Mutations in an antibody Fv against inosine 5-monophosphate dehydrogenase

The target is inosine 5-monophosphate dehydrogenase from Planctomycetota, possibly a single domain of it: MKMGLYENMRTETVGRLALRDPVVVQENATIRDAVTAMRKNKLGCAIVLDRNRVPQGLFPESELTQLLSKNSAVVNEPISKHLKKDWPTVKITDPIARVLDALESRNVRFLIVVNEDGQLAGLTGQKGLMEYVAEHFPGQVNVQRIGGNPYPVDREGA

The starting Fv, with each chain numbered sequentially, is: VH: QVELVQSGAEVKKPGESLKISCKGSGYLSNFQLVGWVRQAPGKGLEWMGEIWLISSETEYSPSFQGQVTISADKSISTAYLQWSSLKASDTAMYYCARIYFHTGRFAYWGQGTLVTVSS VL: DIALTQPASVSGSPGQSITISCTGTSSDIGNGMYLSWYQQHPGKAPKLMIYEASKRPSGVSNRFSGSKSGNTASLTISGLQAEDEADYYCSSYSSSLKVVVFGGGTKLTVL

Modelled complex:
Amino acid sequence: MKMGLYENMRTETVGRLALRDPVVVQENATIRDAVTAMRKNKLGCAIVLDRNRVPQGLFPESELTQLLSKNSAVVNEPISKHLKKDWPTVKITDPIARVLDALESRNVRFLIVVNEDGQLAGLTGQKGLMEYVAEHFPGQVNVQRIGGNPYPVDREGA
Amino acid sequence: QVELVQSGAEVKKPGESLKISCKGSGYLSNFQLVGWVRQAPGKGLEWMGEIWLISSETEYSPSFQGQVTISADKSISTAYLQWSSLKASDTAMYYCARIYFHTGRFAYWGQGTLVTVSS
Amino acid sequence: DIALTQPASVSGSPGQSITISCTGTSSDIGNGMYLSWYQQHPGKAPKLMIYEASKRPSGVSNRFSGSKSGNTASLTISGLQAEDEADYYCSSYSSSLKVVVFGGGTKLTVL
């Protein structure tokens, strides 16, 4: 029996989604530390954690670009002064429906995922959702990058 | 910002086919759950059904199952409502709306497509 | 069969408060998670006013409030204004019918 759209999205949890590992830095890091970590891992943001691994905020590459255009010495400042503290976050036990609605309503490419204790578990976004759709609706996945083929034929890693 | 733009008004005769469209915009438009709502002249709102664009999964109201076809072209973020043979009783305003999965709310509405079916 | 029952019309004078009811079964109303209210002026698309029984979207006046008691939801409009004259619909997901349902609608007249 096929589950209804509302039922499936409300009962399946974020833990069913493929999560991405973010770049992380500690609260007492400088912007230079975050930039170094982001460049080494070729990622466009860093998640700032406290000592209990609870996310305190996010530092996106776009913020770095803006700050450097005004003052190149900013890289020596504490990253804690430059965080996006209200970045959308979900629990790994939340229904997938929250991810779908949050990405659209908050106009963000990804969400922070935390465990039951509020500790970082990963990131989720469009890629994890597409993989979930492919698993549950294999004949209907839209392959946006490859000529309209309903199945991914040239999928890259990451 | 979510925006839903519907195709223009239609004047048709009984027995003709018709396909009207609802194009979504904004970030992740292909992940939209889009519903269709009918409003006959002077009457209330009736949920006809819905489609999740990325999967093409549909749900129909029992009152409209078999009476219309809901479909999508996710390459252009567009949902469709289609009749194979129109009746005079199909004369109505047809709205599409963006539905949020978590709460089921109709958060954003298209401008409506007036369909008039008369001899 | 209509799952959500609303009065056909209500009226009030400017400055008064009015309440519109929406009654269904427990499977239609549930805990109010899927319960929403829509305002529709003539010739225009509906507008979301209340969701999750009592939450207001950004941009909706705090004169509009929603509540639920048992199987009855209520939309309350305080400080009634001429511009509030419209049709009002409740909506919910019915777990027994497994479909979205709208109430029959209520015409609000401001006298």

All structures and effects described here are computed, not measured, and come from comparing predicted interfaces.

1. Heavy Tyr100Phe, in CDR-H3, is predicted to be harmless but no help. The starting Fv cannot be placed reliably on the target, so there are no earlier contacts to compare. In the mutant, the ring, now without its hydroxyl, lies against target Asp101 and Ser105. The starting Fv remains the template, the design on which the next mutant is built.

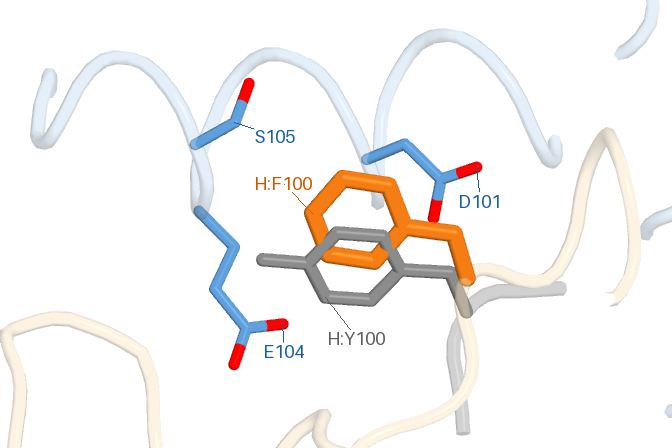
Heavy Tyr100Phe beside target Asp101, Glu104 and Ser105, with the old side chain gray, the new one orange and target residues blue. Only one of the repeated predictions is pictured each time, with dashes for its possible hydrogen bonds; the description keeps to bonds found in a majority of the models.

2. Heavy Gly104Arg/Arg105Tyr, in CDR-H3, is predicted to boost binding greatly. The Fv now settles into a defined pose, with heavy Arg104 hydrogen-bonding to target Tyr6 and resting against target Arg10 despite their like charges. Heavy Tyr105 makes no lasting contact. The new arginine may anchor the loop, or losing glycine may stiffen it, but the two mutations cannot be credited separately. This mutant becomes the template.

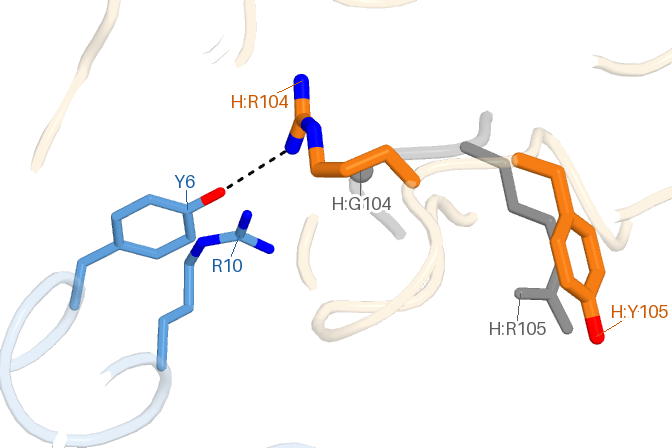
Heavy Gly104Arg/Arg105Tyr with target Tyr6 and Arg10.

3. With heavy Phe101Asn, in CDR-H3, predicted affinity is far lower. The phenylalanine sits among target Tyr6, Ala97 and Leu100, while its backbone hydrogen-bonds to target Arg10 and Asp101. With asparagine, the pose becomes uncertain. A small polar amide is probably a poor match for this hydrophobic patch between helices, and the template keeps phenylalanine.

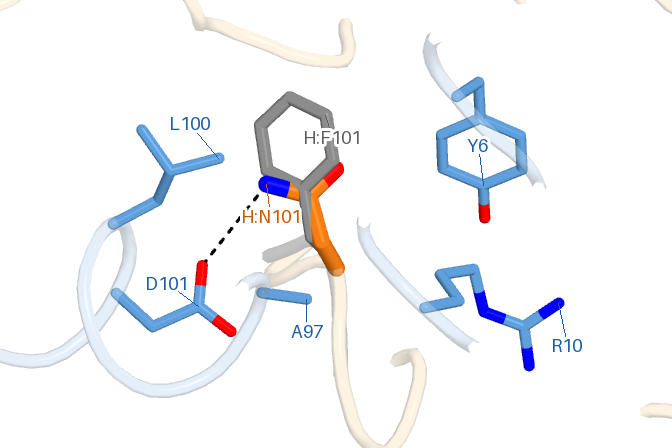
Heavy Phe101Asn with target Tyr6, Arg10, Ala97, Leu100 and Asp101.

4. Heavy Tyr100Arg is predicted to be helpful and is carried forward. Like the tyrosine, arginine lies along target Asp101 and Ser105, but it also forms a salt bridge with target Glu104. A positive charge plausibly suits this acidic helix face. Elsewhere, heavy Phe101 gains contact with target Met9 and Arg10, and heavy Ser55 with target Leu5, while a few contacts drop away, including a hydrogen bond from heavy Lys74 to the target Gln140 backbone.

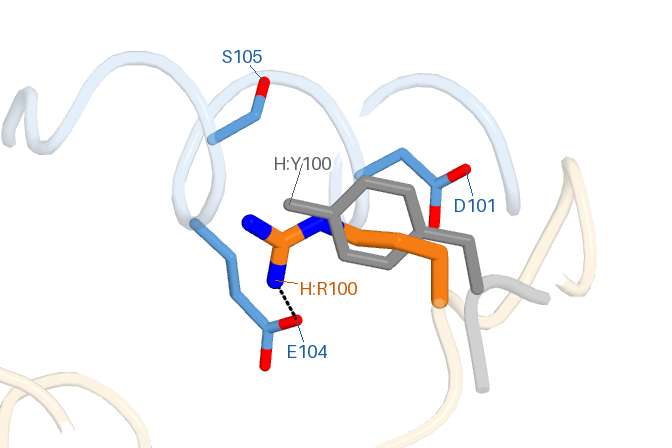
Heavy Tyr100Arg with target Asp101, Glu104 and Ser105.

5. Heavy Ser55Asp/Arg100Ile/Phe101Ile, spanning CDR-H2 and CDR-H3, is predicted to be very harmful and is set aside. It replaces the serine on target Leu5, the arginine paired with target Glu104 and the ring in the hydrophobic patch, and no dependable pose remains. Any of the three mutations could be responsible, so this does not show whether isoleucine alone is tolerated at heavy 101.

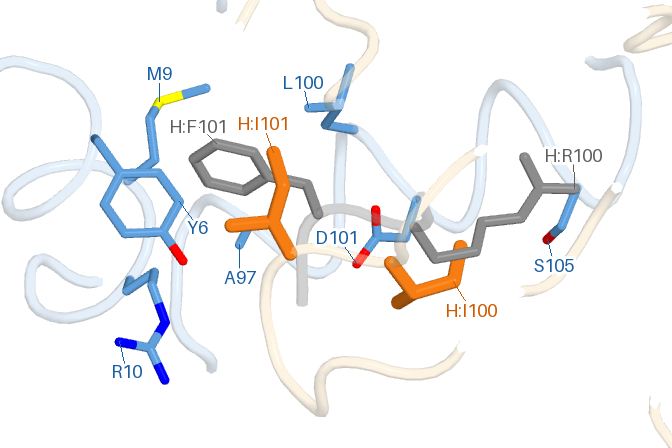
Heavy Arg100Ile/Phe101Ile with target Tyr6, Met9, Arg10, Ala97, Leu100, Asp101 and Ser105.

6. Heavy Leu28Asp, in CDR-H1, is predicted to diminish binding sharply. Leucine nestles against target Leu103, Glu104 and Gln126, whereas the aspartate mutant has no well-defined placement. The likely costs are lost nonpolar packing and a negative charge brought near target Glu104. The template stands.

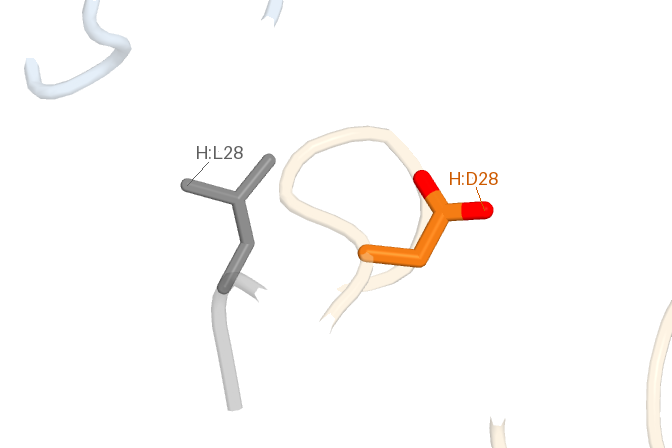
Heavy Leu28Asp, with the template laid onto the mutant's pose and no target residue drawn.

7. Predicted affinity is higher with heavy Phe101Leu, which enters the template. Leucine keeps the contacts with target Tyr6, Met9, Ala97 and Leu100 and the backbone hydrogen bonds, giving up only the packing against target Arg10. The heavy His102 backbone now bonds to that arginine, and light Lys98 forms a salt bridge with target Glu7. The patch evidently needs no aromatic ring, and a smaller hydrophobe may let the loop seat better.

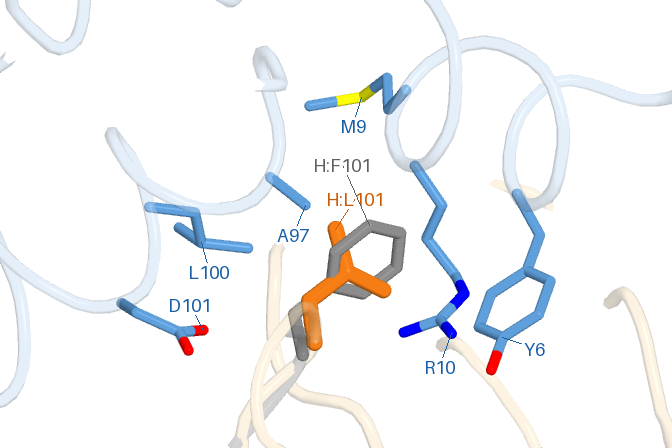
Heavy Phe101Leu with target Tyr6, Met9, Arg10, Ala97, Leu100 and Asp101.

8. Heavy Leu28Gly is predicted to be harmful and is not kept. Glycine retains none of the leucine's contacts with target Leu103, Glu104 and Gln126. Other residues adjust: heavy Tyr27 reaches target Glu104, heavy Trp52 trades target Leu5 and Met9 for Leu100, and heavy Glu57 loses its hydrogen bond to the target Leu5 backbone. Since no charge is introduced, the leucine's packing appears to matter in itself.

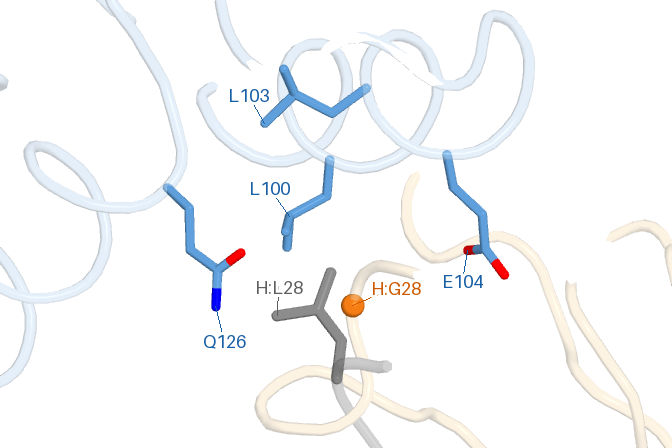
Heavy Leu28Gly with target Leu100, Leu103, Glu104 and Gln126.

9. Heavy Thr103Tyr, in CDR-H3, leaves predicted affinity about the same. Threonine hydrogen-bonds to target Asp101 through both side chain and backbone. Tyrosine keeps the backbone bond, leans on that aspartate and bonds to target Arg98 instead, while heavy Tyr27 loses its packing against target Val108. It looks like an even trade, and the template retains threonine.

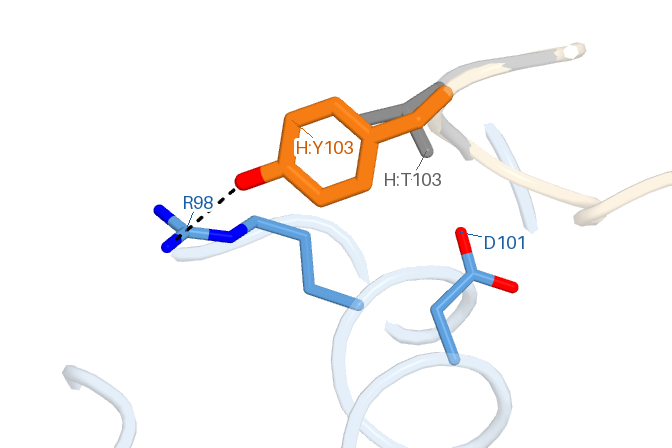
Heavy Thr103Tyr with target Arg98 and Asp101.

10. For heavy Leu33Ile/Ser55Met/Thr103Lys, one mutation in each heavy CDR, predicted affinity is much lower. In the template, the leucine only grazes target Tyr6, the serine meets target Leu5 and the threonine bonds to target Asp101. The mutant's pose is too uncertain for contacts to reveal which mutation is at fault, and none is kept.

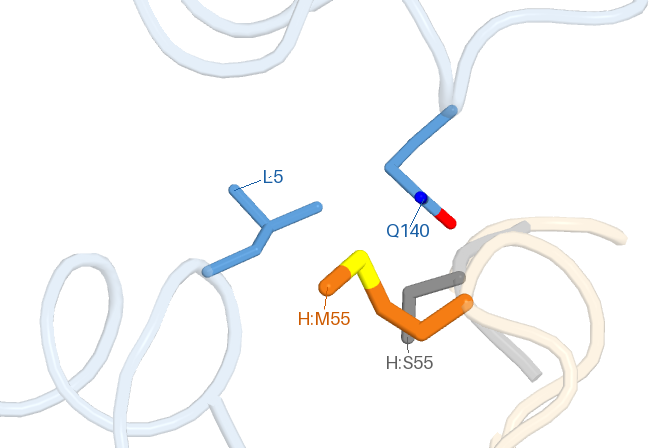
Heavy Ser55Met with target Leu5 and Gln140.

11. Heavy Leu101Gln is predicted to diminish binding severely, so leucine stays. Where leucine fills the patch formed by target Tyr6, Met9, Ala97 and Leu100, glutamine leaves the Fv without a settled position. As with asparagine, polarity is the likely problem, particularly as glutamine is close to leucine in size.

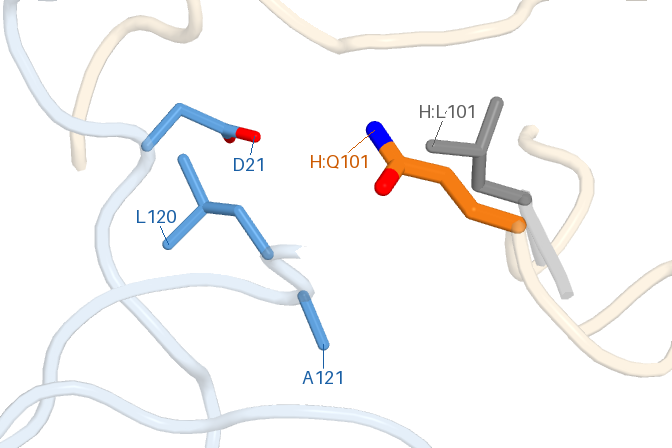
Heavy Leu101Gln, with the template laid onto the mutant's pose, near target Asp21, Leu120 and Ala121.

12. Heavy Ile54Gln/Ser55Tyr/Arg98Asp, in CDR-H2 and CDR-H3, is predicted to be strongly harmful and is dropped. The isoleucine normally covers target Met130 and Val133, the serine touches target Leu5, and the arginine forms a salt bridge with target Glu104. No trustworthy pose emerges for the mutant. A polar group on a hydrophobic surface, added bulk and a reversed charge are all plausible causes.

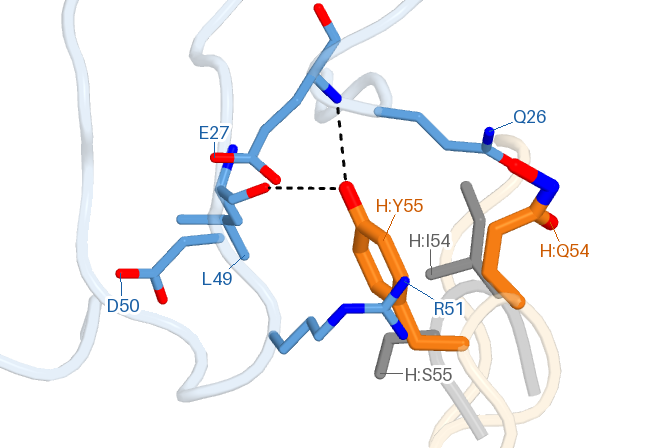
Heavy Ile54Gln/Ser55Tyr, with the template laid onto the mutant's pose, near target Gln26, Glu27, Leu49, Asp50 and Arg51.

13. Heavy Arg100Leu/light Lys98Arg, in CDR-H3 and CDR-L3, is predicted to be harmless, with no gain to change the template. Heavy Leu100 still lies against target Asp101 and Glu104 but cannot form the salt bridge. Light Arg98 touches target Tyr6 in place of the lysine's pairing with target Glu7, and heavy Tyr27 lets go of target Val108. Neither salt bridge seems essential, although one mutation could be offsetting the other.

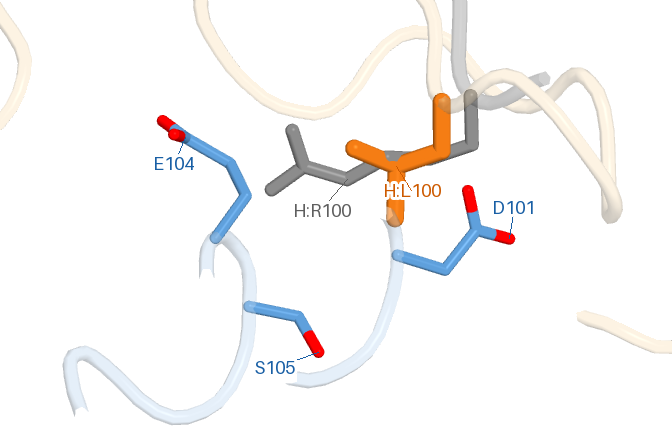
Heavy Arg100Leu with target Asp101, Glu104 and Ser105.

14. Heavy Gln32Leu/heavy Phe106Leu/light Val100Thr, in CDR-H1, CDR-H3 and CDR-L3, is predicted to boost binding and becomes the template. None of these positions holds a persistent contact with the target before or after. Heavy Leu28 and Trp52 both gain contact with target Leu100, while the tryptophan leaves target Met9 and light Lys98 loses its salt bridge. The effect is presumably indirect, perhaps through loop shape, and cannot be assigned to any one mutation.

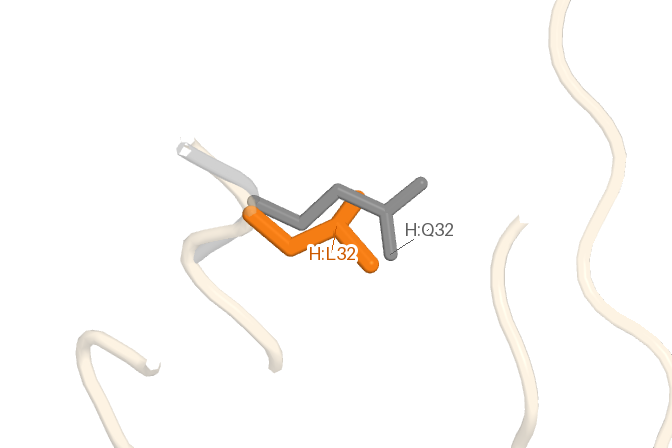
Heavy Gln32Leu, with no target residue near enough to draw.

15. Heavy Leu28Asp, made on this newer template, gives far lower predicted affinity and is not adopted. Leucine here contacts target Leu100, Leu103, Glu104 and Gln126, whereas aspartate merely brushes the glutamate. Heavy Tyr27, Trp52 and Glu57 also lose contacts, though the tryptophan regains target Met9. Together with the milder loss for glycine, this suggests that the negative charge adds a penalty to the missing packing.

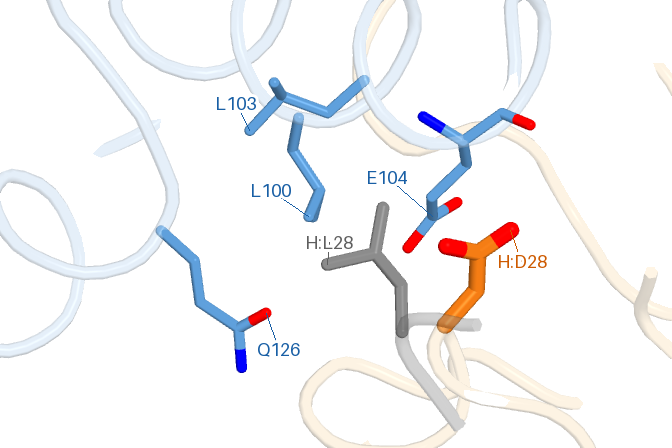
Heavy Leu28Asp with target Leu100, Leu103, Glu104 and Gln126.

The best design overall is mutant 14, with a confidently modelled interface and far higher predicted affinity than the start. It carries heavy Gln32Leu/Tyr100Arg/Phe101Leu/Gly104Arg/Arg105Tyr/Phe106Leu and light Val100Thr: VH: QVELVQSGAEVKKPGESLKISCKGSGYLSNFLLVGWVRQAPGKGLEWMGEIWLISSETEYSPSFQGQVTISADKSISTAYLQWSSLKASDTAMYYCARIRLHTRYLAYWGQGTLVTVSS VL: DIALTQPASVSGSPGQSITISCTGTSSDIGNGMYLSWYQQHPGKAPKLMIYEASKRPSGVSNRFSGSKSGNTASLTISGLQAEDEADYYCSSYSSSLKVTVFGGGTKLTVL

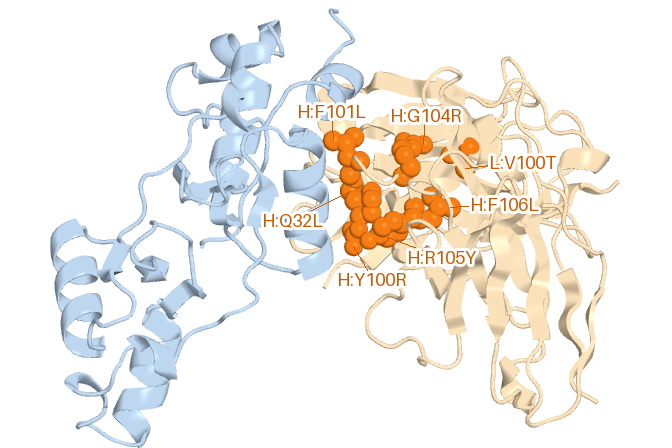
The whole final complex, with the target pale blue, the Fv pale orange and side chains that differ from the start as orange spheres.

Against this target, the predictions favor hydrophobic side chains at heavy 101 and 28. Leucine is the best residue tried at heavy 101, among target Tyr6, Met9, Ala97 and Leu100, with phenylalanine next. Leucine is also preferred at heavy 28, beside target Leu100 and Leu103. Heavy Tyr27, Phe31, Trp52 and Ile54 extend this nonpolar surface, though none is tested alone.

Polar contacts surround that core. Heavy Arg98 and Arg100 pair with target Glu104, although packing may suffice at heavy 100. The backbone of heavy 101 to 103 holds target Asp101, and heavy 103 accepts threonine or tyrosine. Heavy Glu57, heavy Arg104 and light Tyr93 hydrogen-bond to target Tyr6, and light Tyr34 to target Arg10. The predictions favor keeping heavy Arg104 and Tyr105 as a pair, and heavy Leu32, heavy Leu106 and light Thr100 as a set. They disfavor polar amides at heavy 101 and glycine or, especially, aspartate at heavy 28. Replacing heavy Ser55 calls for caution, since every mutant that does so has much lower predicted affinity, though always alongside other mutations.